A nanobody against a DUF721 domain-containing protein

The target is a DUF721 domain-containing protein from a Desulfobacteraceae bacterium, possibly one domain of it.

Target sequence: MQDKRSKNSESVHIGEVLHTLILSCRKETHTELDIIRRIWNSALNATVTANAQPAALKESILLVTVKSSTVTHQLRFQLFDIMKKINTEMGHDRISEIKLKTGTF

Starting nanobody: QVQLVESGGGLVQAGDSLRLSCAASGRTDDIFWAGWFRQAPGKERERVASILVPIGSTDYADSVKGRFTISRDNAKRTLYLQMNTLKPEDTAVYYCAAKRLFGPYYWGQGTQVTVSS

Predicted structure:
Amino acid sequence: MQDKRSKNSESVHIGEVLHTLILSCRKETHTELDIIRRIWNSALNATVTANAQPAALKESILLVTVKSSTVTHQLRFQLFDIMKKINTEMGHDRISEIKLKTGTF
Amino acid sequence: QVQLVESGGGLVQAGDSLRLSCAASGRTDDIFWAGWFRQAPGKERERVASILVPIGSTDYADSVKGRFTISRDNAKRTLYLQMNTLKPEDTAVYYCAAKRLFGPYYWGQGTQVTVSS
Repeated sequence: MQDKRSKNSESVHIGEVLHTLILSCRKETHTELDIIRRIWNSALNATVTANAQPAALKESILLVTVKSSTVTHQLRFQLFDIMKKINTEMGHDRISEIKLKTGTF
Repeated sequence: QVQLVESGGGLVQAGDSLRLSCAASGRTDDIFWAGWFRQAPGKERERVASILVPIGSTDYADSVKGRFTISRDNAKRTLYLQMNTLKPEDTAVYYCAAKRLFGPYYWGQGTQVTVSS
């Protein structure tokens, strides 16, 4: 699987591979919430992401479901920073507030 | 490792249209966000329009909604800003920008747009 080096190596038709992959994934990755989940899971450690996940986006409010009081405590220290990271990656002030709600997922 | 070069700026009259282009080169295959900023003299740089590349969604500053349209041509690695119904308030240096997820912004050199009344 050396084709992943198309940016660093000899020529590879990566555009055809990417186009096919995008078409096959089209139904699953097409909302702002999905993009926010990608940012969330990339920016926070596995303990947090296993126990807290974005569940809904209503206007500018991001609802996050939390499973554990321990993770809730950790997450409260990071809420401003993660909101700022999300907005930085979205390129505008998309999220104005994160609300935490106990639940399952 | 991404280079951006703007073109298409100039002097136009109020009410005119103008299309800006931004040619990208280098490693562009994992760009997450692309857009246009502008900066008028004595003012801070502001975002004008943007695309979230993975889903193609666009966002516009309130001051340009309905007048400006961002688009891209993947085959040419080019980002466009179609500016219709231009106003003197749109006078600024326009910058193309792009970034990877959690990466720094790459900036073009800017192209001047001047709208006379």

Numbering is sequential along each chain, not by an antibody scheme. All structures are computed, as is every verdict on whether binding rises, falls or holds.

The nanobody sits against two helical stretches of the target, around I35 and E89, and the loop at G91 and H92. Binder F32 in CDR1 and P54 and I55 in CDR2 cover target I35. From CDR3, K99 forms a salt bridge with target E89, while F102 lies over I39, S42 and A43 and hydrogen-bonds to E89 through its backbone. Binder W33, L52, D59 and framework R47 hold target M90 to H92. Each step changes the incumbent, the best design so far. Changed residues are always the binder's, and the partners they touch are the target's.

Step 1 is F32W+R100Y+L101M. F32 rests on target I35 and E89, L101 leans on E89, and R100 only grazes it. The modelled interaction gets stronger, and this becomes the incumbent. W32 extends to R38 and I39 and hydrogen-bonds to the E89 backbone, M101 settles on I39, and Y100 stays peripheral. The broad indole, with its NH donor, plausibly suits this partly greasy surface, though the three changes share the credit.

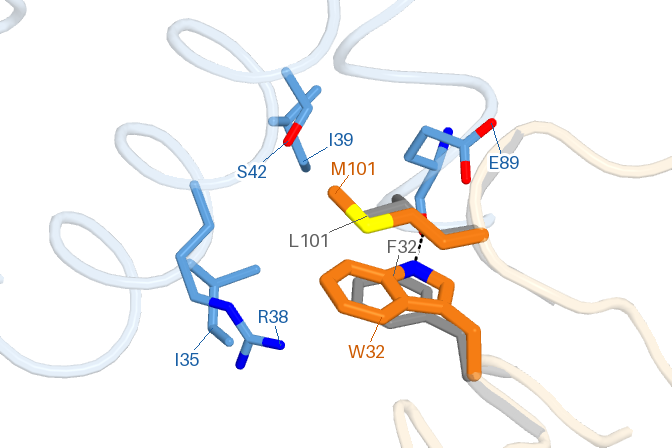
F32W and L101M near target I35, I39 and E89, with old side chains gray, new ones orange and target residues blue. These views use one predicted model apiece and draw its polar contacts as dashes; the description keeps to bonds found in a majority of the models.

Step 2 is I55T+Y100V+F102Y. I55 touches target T31, E32 and I35, Y100 brushes E89, and F102 covers I39, S42, A43 and E89. The modelled interaction gets much weaker. No reliable pose emerges, so contacts cannot explain it, although adding hydroxyls at two nonpolar contact points may be costly.

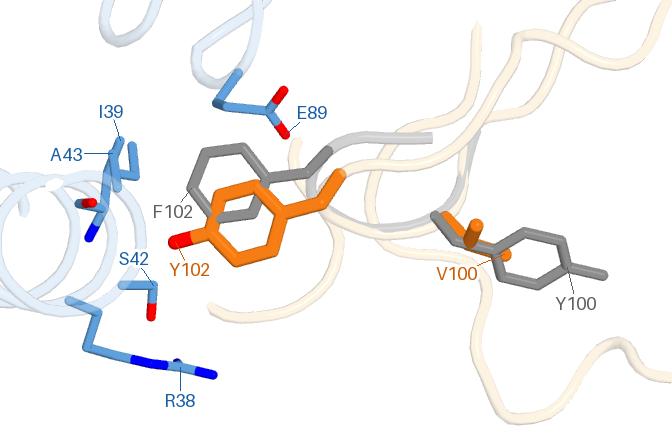
F102Y and Y100V laid onto the earlier pose, near target I39, S42 and E89.

Step 3, P54F+Y100K+M101Y, replaces the proline on target I35, the tyrosine at the edge of E89 and the methionine on I39. The result is a far weaker modelled interaction, with the binder's placement uncertain. The new rings may crowd the helix, but that is conjecture.

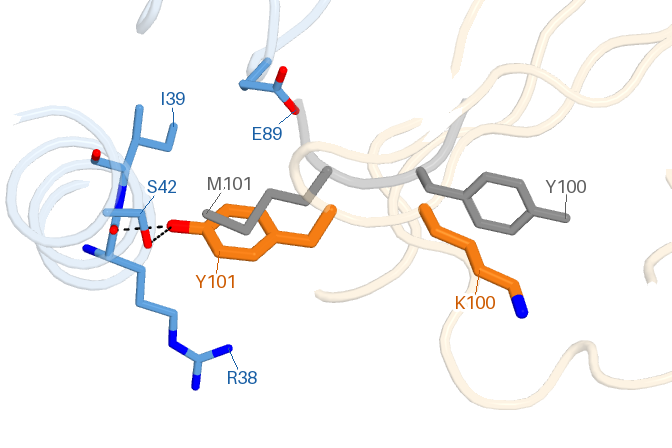
M101Y and Y100K near target R38, I39 and E89.

Step 4 is W32F+W33A+K99R. W32 spans target I35 to I39 and bonds to E89, W33 rests on G91, and K99 pairs with E89. The modelled interaction weakens. R99 keeps the salt bridge and adds a backbone bond, but F32 reaches only I35 and E89, and A33 has no lasting partner. The pose shifts, and binder R47 and D59 lose their hold on G91 and H92. Shrinking both CDR1 side chains probably removes too much support.

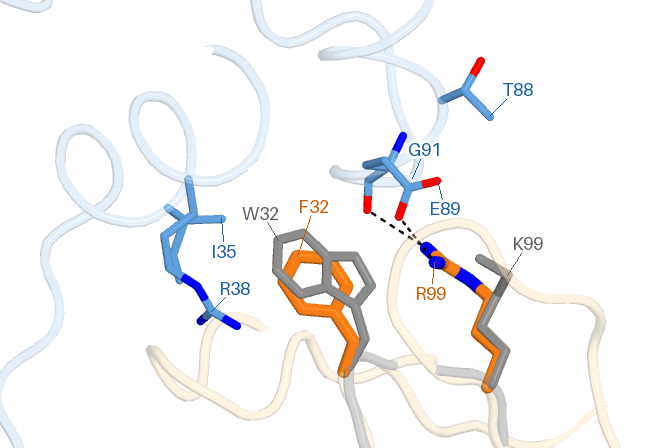
W32F and K99R near target I35, R38 and E89.

Step 5, I55V+D59S+K99R, alters the contacts with target T31, E32 and I35, with H92, and with E89, respectively. A weaker modelled interaction follows. All those contacts survive, V55 adds H30, and new hydrogen bonds appear, including one from R99 to the T88 backbone. Binder R47 loses its bond to G91, but the contacts offer no clear explanation.

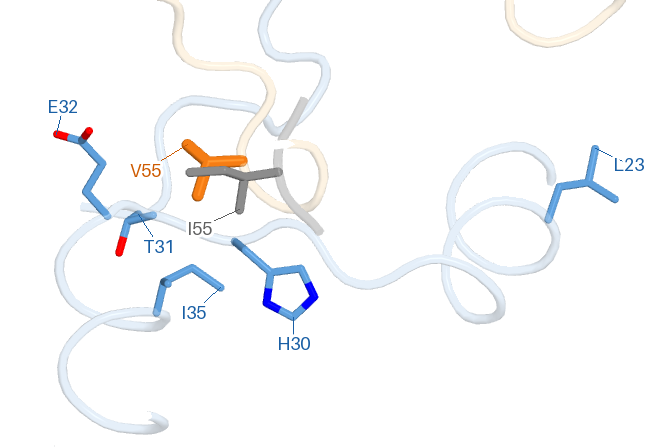
I55V near target H30, T31, E32 and I35.

Step 6 is W33L+M101Q, where W33 lies on target G91 and M101 on I39. The modelled interaction gets much stronger, and both changes are carried forward. L33 nestles against M90 as well as G91, whereas Q101 only skims I39, S42 and E89. The leucine is the likelier cause, since a compact aliphatic group may fit beside methionine better than a rigid indole, but it is not tested alone.

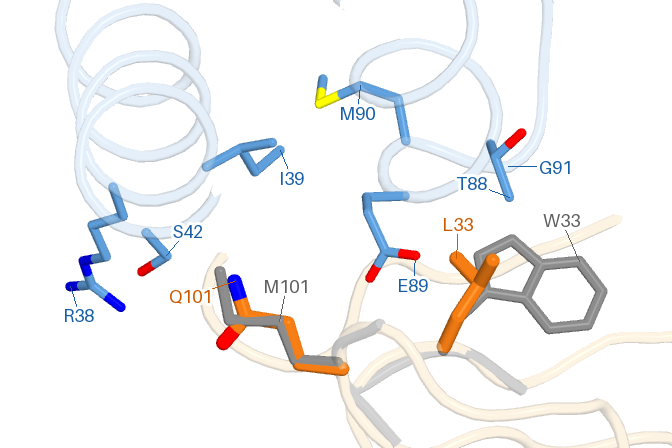
W33L and M101Q near target I39, M90 and G91.

Step 7 is L33W+I55L+G103R. L33 sits on target M90 and G91, I55 on T31, E32 and I35, and G103 has no regular partner. The modelled interaction weakens sharply. W33 keeps only G91, L55 adds H30, and R103 finds nothing. Losing the M90 contact is a likely cost, and the loop may also miss the glycine's flexibility.

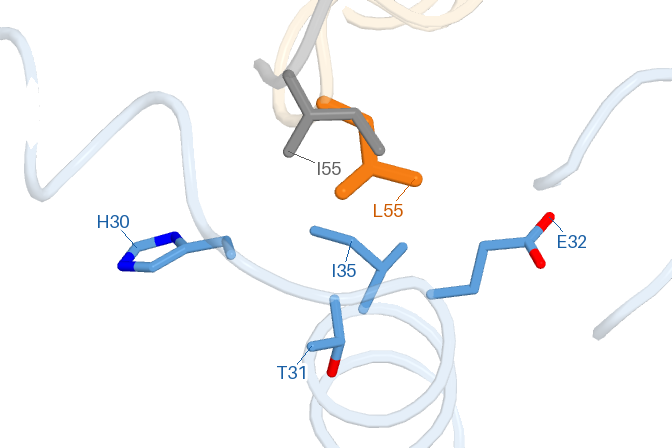
I55L near target H30, T31, E32 and I35.

Step 8 is W32H+P54K+D59E. W32 covers target I35, I39 and E89, P54 meets I35, and D59 meets H92. Here the modelled interaction gets weaker. E59 stays on H92, and H32 retains the E89 backbone bond but leaves both isoleucines. K54 moves to H30 and lies near the like-charged R38. The hydrogen bond apparently cannot make up for lost nonpolar cover and possible repulsion.

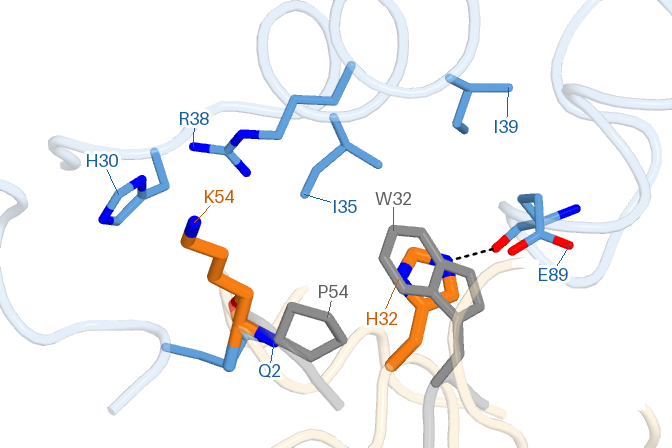
W32H and P54K near target I35, R38 and E89.

Step 9, W32L+P54R+I55L, changes the three residues that converge on target I35. The modelled interaction is far weaker. L32 touches only E89, without the hydrogen bond, R54 hardly reaches H30, and L55 keeps just T31 and E32. None of them now covers I35, which points to that residue as a hydrophobic anchor.

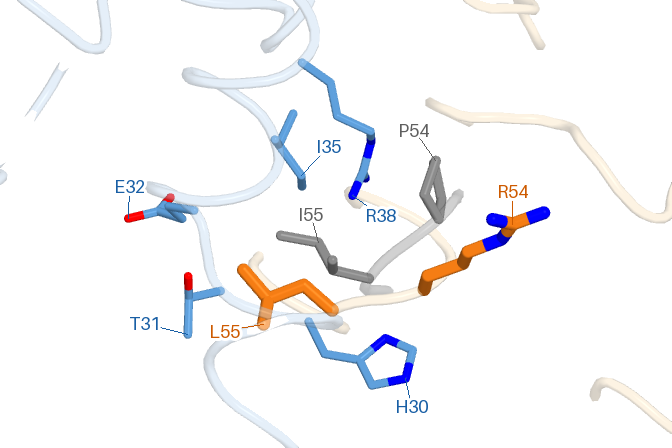
I55L and P54R near target H30, E32 and I35.

Step 10 is G56S+Q101M+F102L. G56 has no steady partner, Q101 skims target I39, S42 and E89, and F102 lies on those three and K85. The modelled interaction strengthens, giving a new incumbent. M101 presses on R38 and I39, L102 fits against S42, A43 and E89 with the backbone bond intact, and S56 stays off the target. The two aliphatic side chains may share this surface better than glutamine and phenylalanine do.

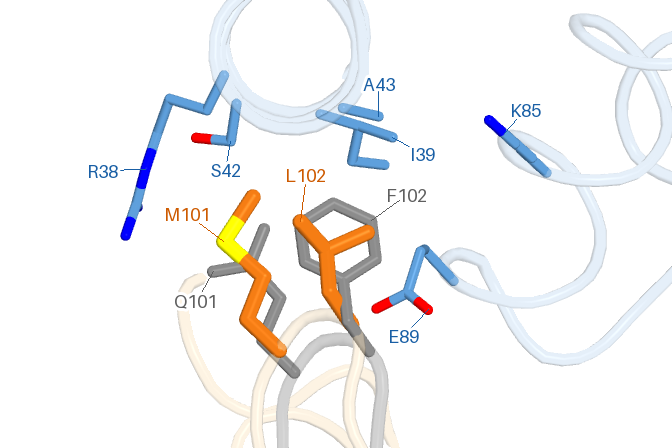
F102L and Q101M near target R38, I39, S42 and A43.

Step 11 is S57D+K99Q. S57 lightly touches target E32, and K99 makes the salt bridge to E89. The modelled interaction becomes much weaker, and no trustworthy pose is found. Charge is a plausible reason, since one change puts an acid near E32 and the other removes E89's positive partner.

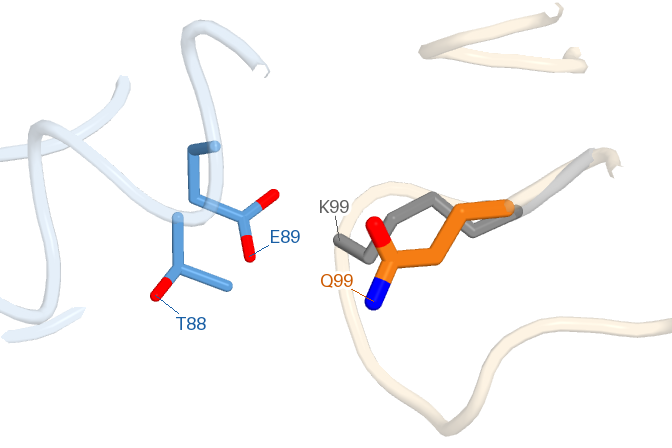
K99Q laid onto the earlier pose, near target T88 and E89.

Step 12, L33A+I55V, trims the residue on target M90 and G91 and the one on T31, E32 and I35. A large weakening of the modelled interaction results. A33 loses its partners, and V55 holds only H30 and I35. The pose shifts, taking binder W32 off R38 and D59 off H92. Both designs with alanine at 33 shift, suggesting that bulk there helps seat the nanobody.

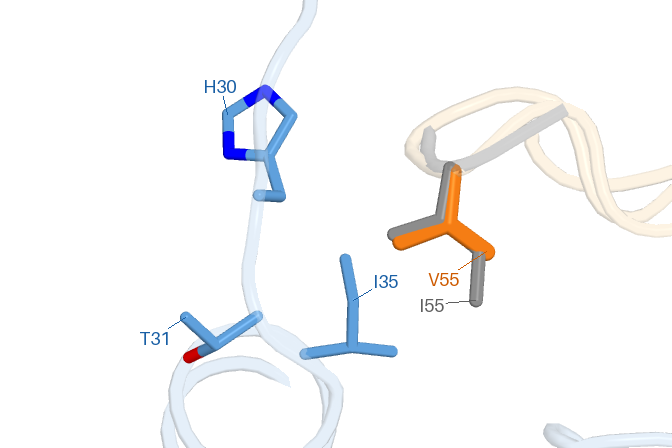
I55V near target H30, T31 and I35.

Step 13 is W32F+L33W+K99R. W32 covers target I35, R38 and I39 and bonds to E89, L33 lies on M90 and G91, and K99 pairs with E89. The modelled interaction gets much weaker. F32 gives up R38 and the hydrogen bond, and W33 merely brushes E89 and G91. R99 keeps the salt bridge and bonds to the T88 backbone, which seemingly cannot offset the poorer CDR1 fit.

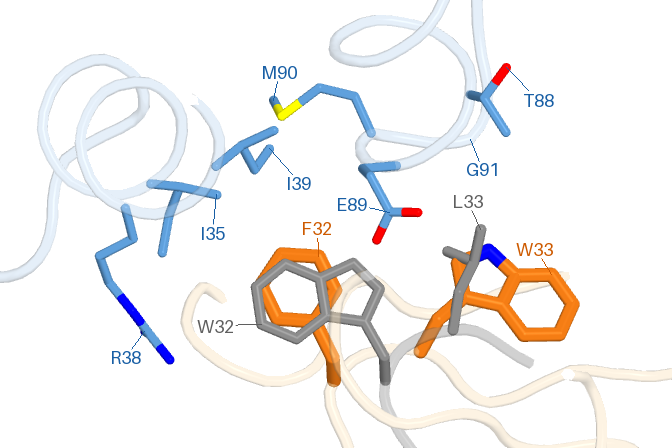
W32F and L33W near target I35, E89, M90 and G91.

Step 14, L33R+S57R, replaces the leucine on target M90 and G91 and the serine near E32. The modelled interaction comes out weaker. R33 hydrogen-bonds to the M90 backbone and R57 forms a salt bridge with E32. However, leucine's packing is gone, and binder W32, R47 and I55 lose contacts with R38, G91 and E32, respectively. The new polar links probably repay less than the close fit they displace.

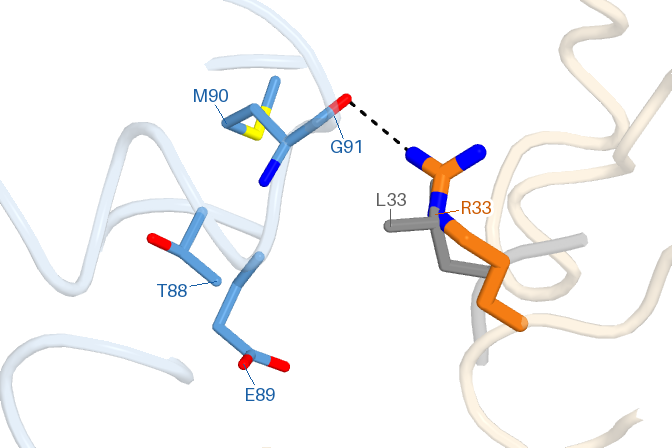
L33R near target E89, M90 and G91.

Step 15 is S57T+D59H, with S57 at the fringe of target E32 and D59 against H92. The modelled interaction is essentially unchanged, and the incumbent stays. T57 has no steady contact and H59 still rests on H92, so neither the light touch on E32 nor the acid at 59 seems essential.

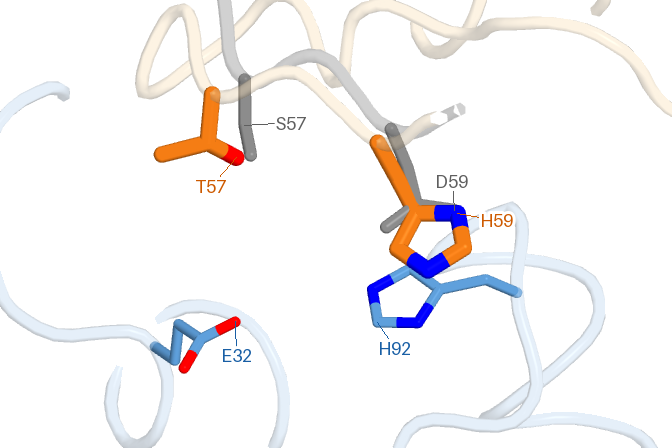
D59H and S57T near target H92 and E32.

Step 16 is I55W+Y100F. I55 covers target T31, E32 and I35, and Y100 grazes E89. This weakens the modelled interaction. F100 stays marginal, while W55 trades E32 for R38, and binder L52 replaces P54 on I35. The indole may be too large to leave CDR2 seated as before.

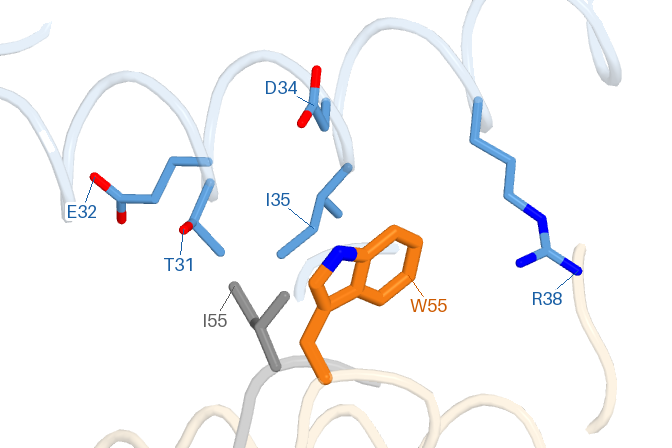
I55W near target T31, I35 and R38.

Step 17, I55L+D59N, revisits the residues on target T31, E32 and I35 and on H92. The modelled interaction holds about level, so the incumbent remains. L55 keeps isoleucine's partners, and N59 adds a hydrogen bond to H92 without evident benefit. Leucine looks tolerable at 55, suggesting that the accompanying changes drive the losses in steps 7 and 9.

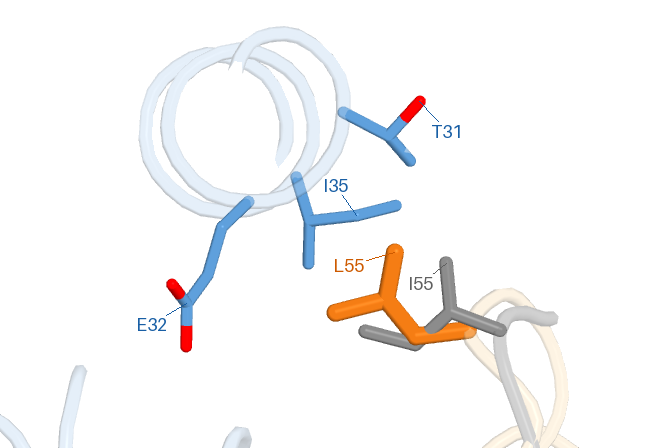
I55L near target T31, E32 and I35.

Step 18 is L52S+S57L+Y100P. L52 rests on target M90, while S57 and Y100 just reach E32 and E89. The modelled interaction is much weaker, with no dependable pose to inspect. Serine may leave M90 uncovered, or proline may distort CDR3 next to K99.

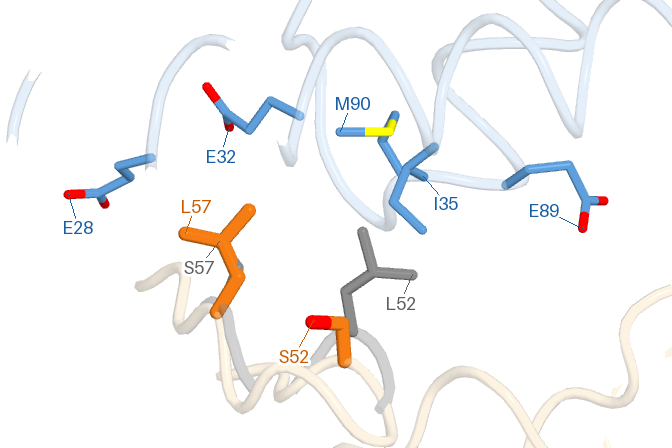
S57L and L52S laid onto the earlier pose, near target E32 and M90.

Step 19, W32F+L33W+L102F, restores three starting residues. W32 spans target I35 to I39 and bonds to E89, L33 meets M90 and G91, and L102 covers S42, A43 and E89. The modelled interaction gets far weaker. F32 loses R38, I39 and its hydrogen bond, W33 bonds to the M90 backbone instead of packing against that residue, and F102 exchanges A43 for I39. This supports the value of W32, L33 and L102 as a group.

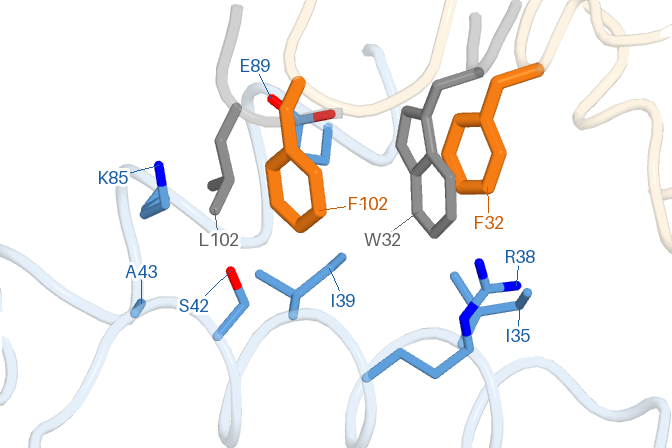
L102F and W32F near target I35, I39, A43 and E89.

The best design is the one from step 10, carrying F32W+W33L+G56S+R100Y+L101M+F102L. Its predicted interface is confident, and its modelled interaction is much stronger than the start's.

Final nanobody: QVQLVESGGGLVQAGDSLRLSCAASGRTDDIWLAGWFRQAPGKERERVASILVPISSTDYADSVKGRFTISRDNAKRTLYLQMNTLKPEDTAVYYCAAKYMLGPYYWGQGTQVTVSS

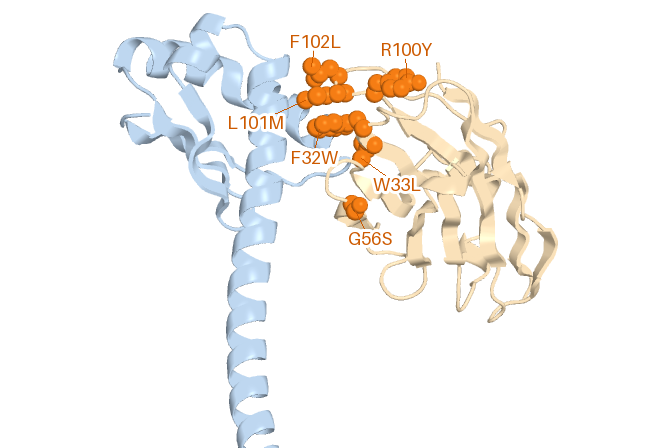
The whole final complex, target pale blue and binder pale orange, with side chains that differ from the start as orange spheres.

The predictions favor a binder that covers the target's nonpolar I35, I39 and M90 while engaging E89 through both charge and backbone. That means tryptophan at binder position 32, proline at 54 and isoleucine or leucine at 55 over I35, with leucines at 33 and 52 on M90. In CDR3 they favor lysine at 99 for the salt bridge, methionine at 101 on R38 and I39, and leucine at 102 against S42, A43 and E89. Binder R47 bonds to the G91 backbone, and position 59 accepts histidine or asparagine beside H92.

Although no change is tested singly, the predictions argue against smaller residues at 32, alanine, arginine or tryptophan at 33, positive charge at 54, and replacing K99. Extra hydrogen bonds and salt bridges bring no predicted gain here when they come at the expense of nonpolar fit.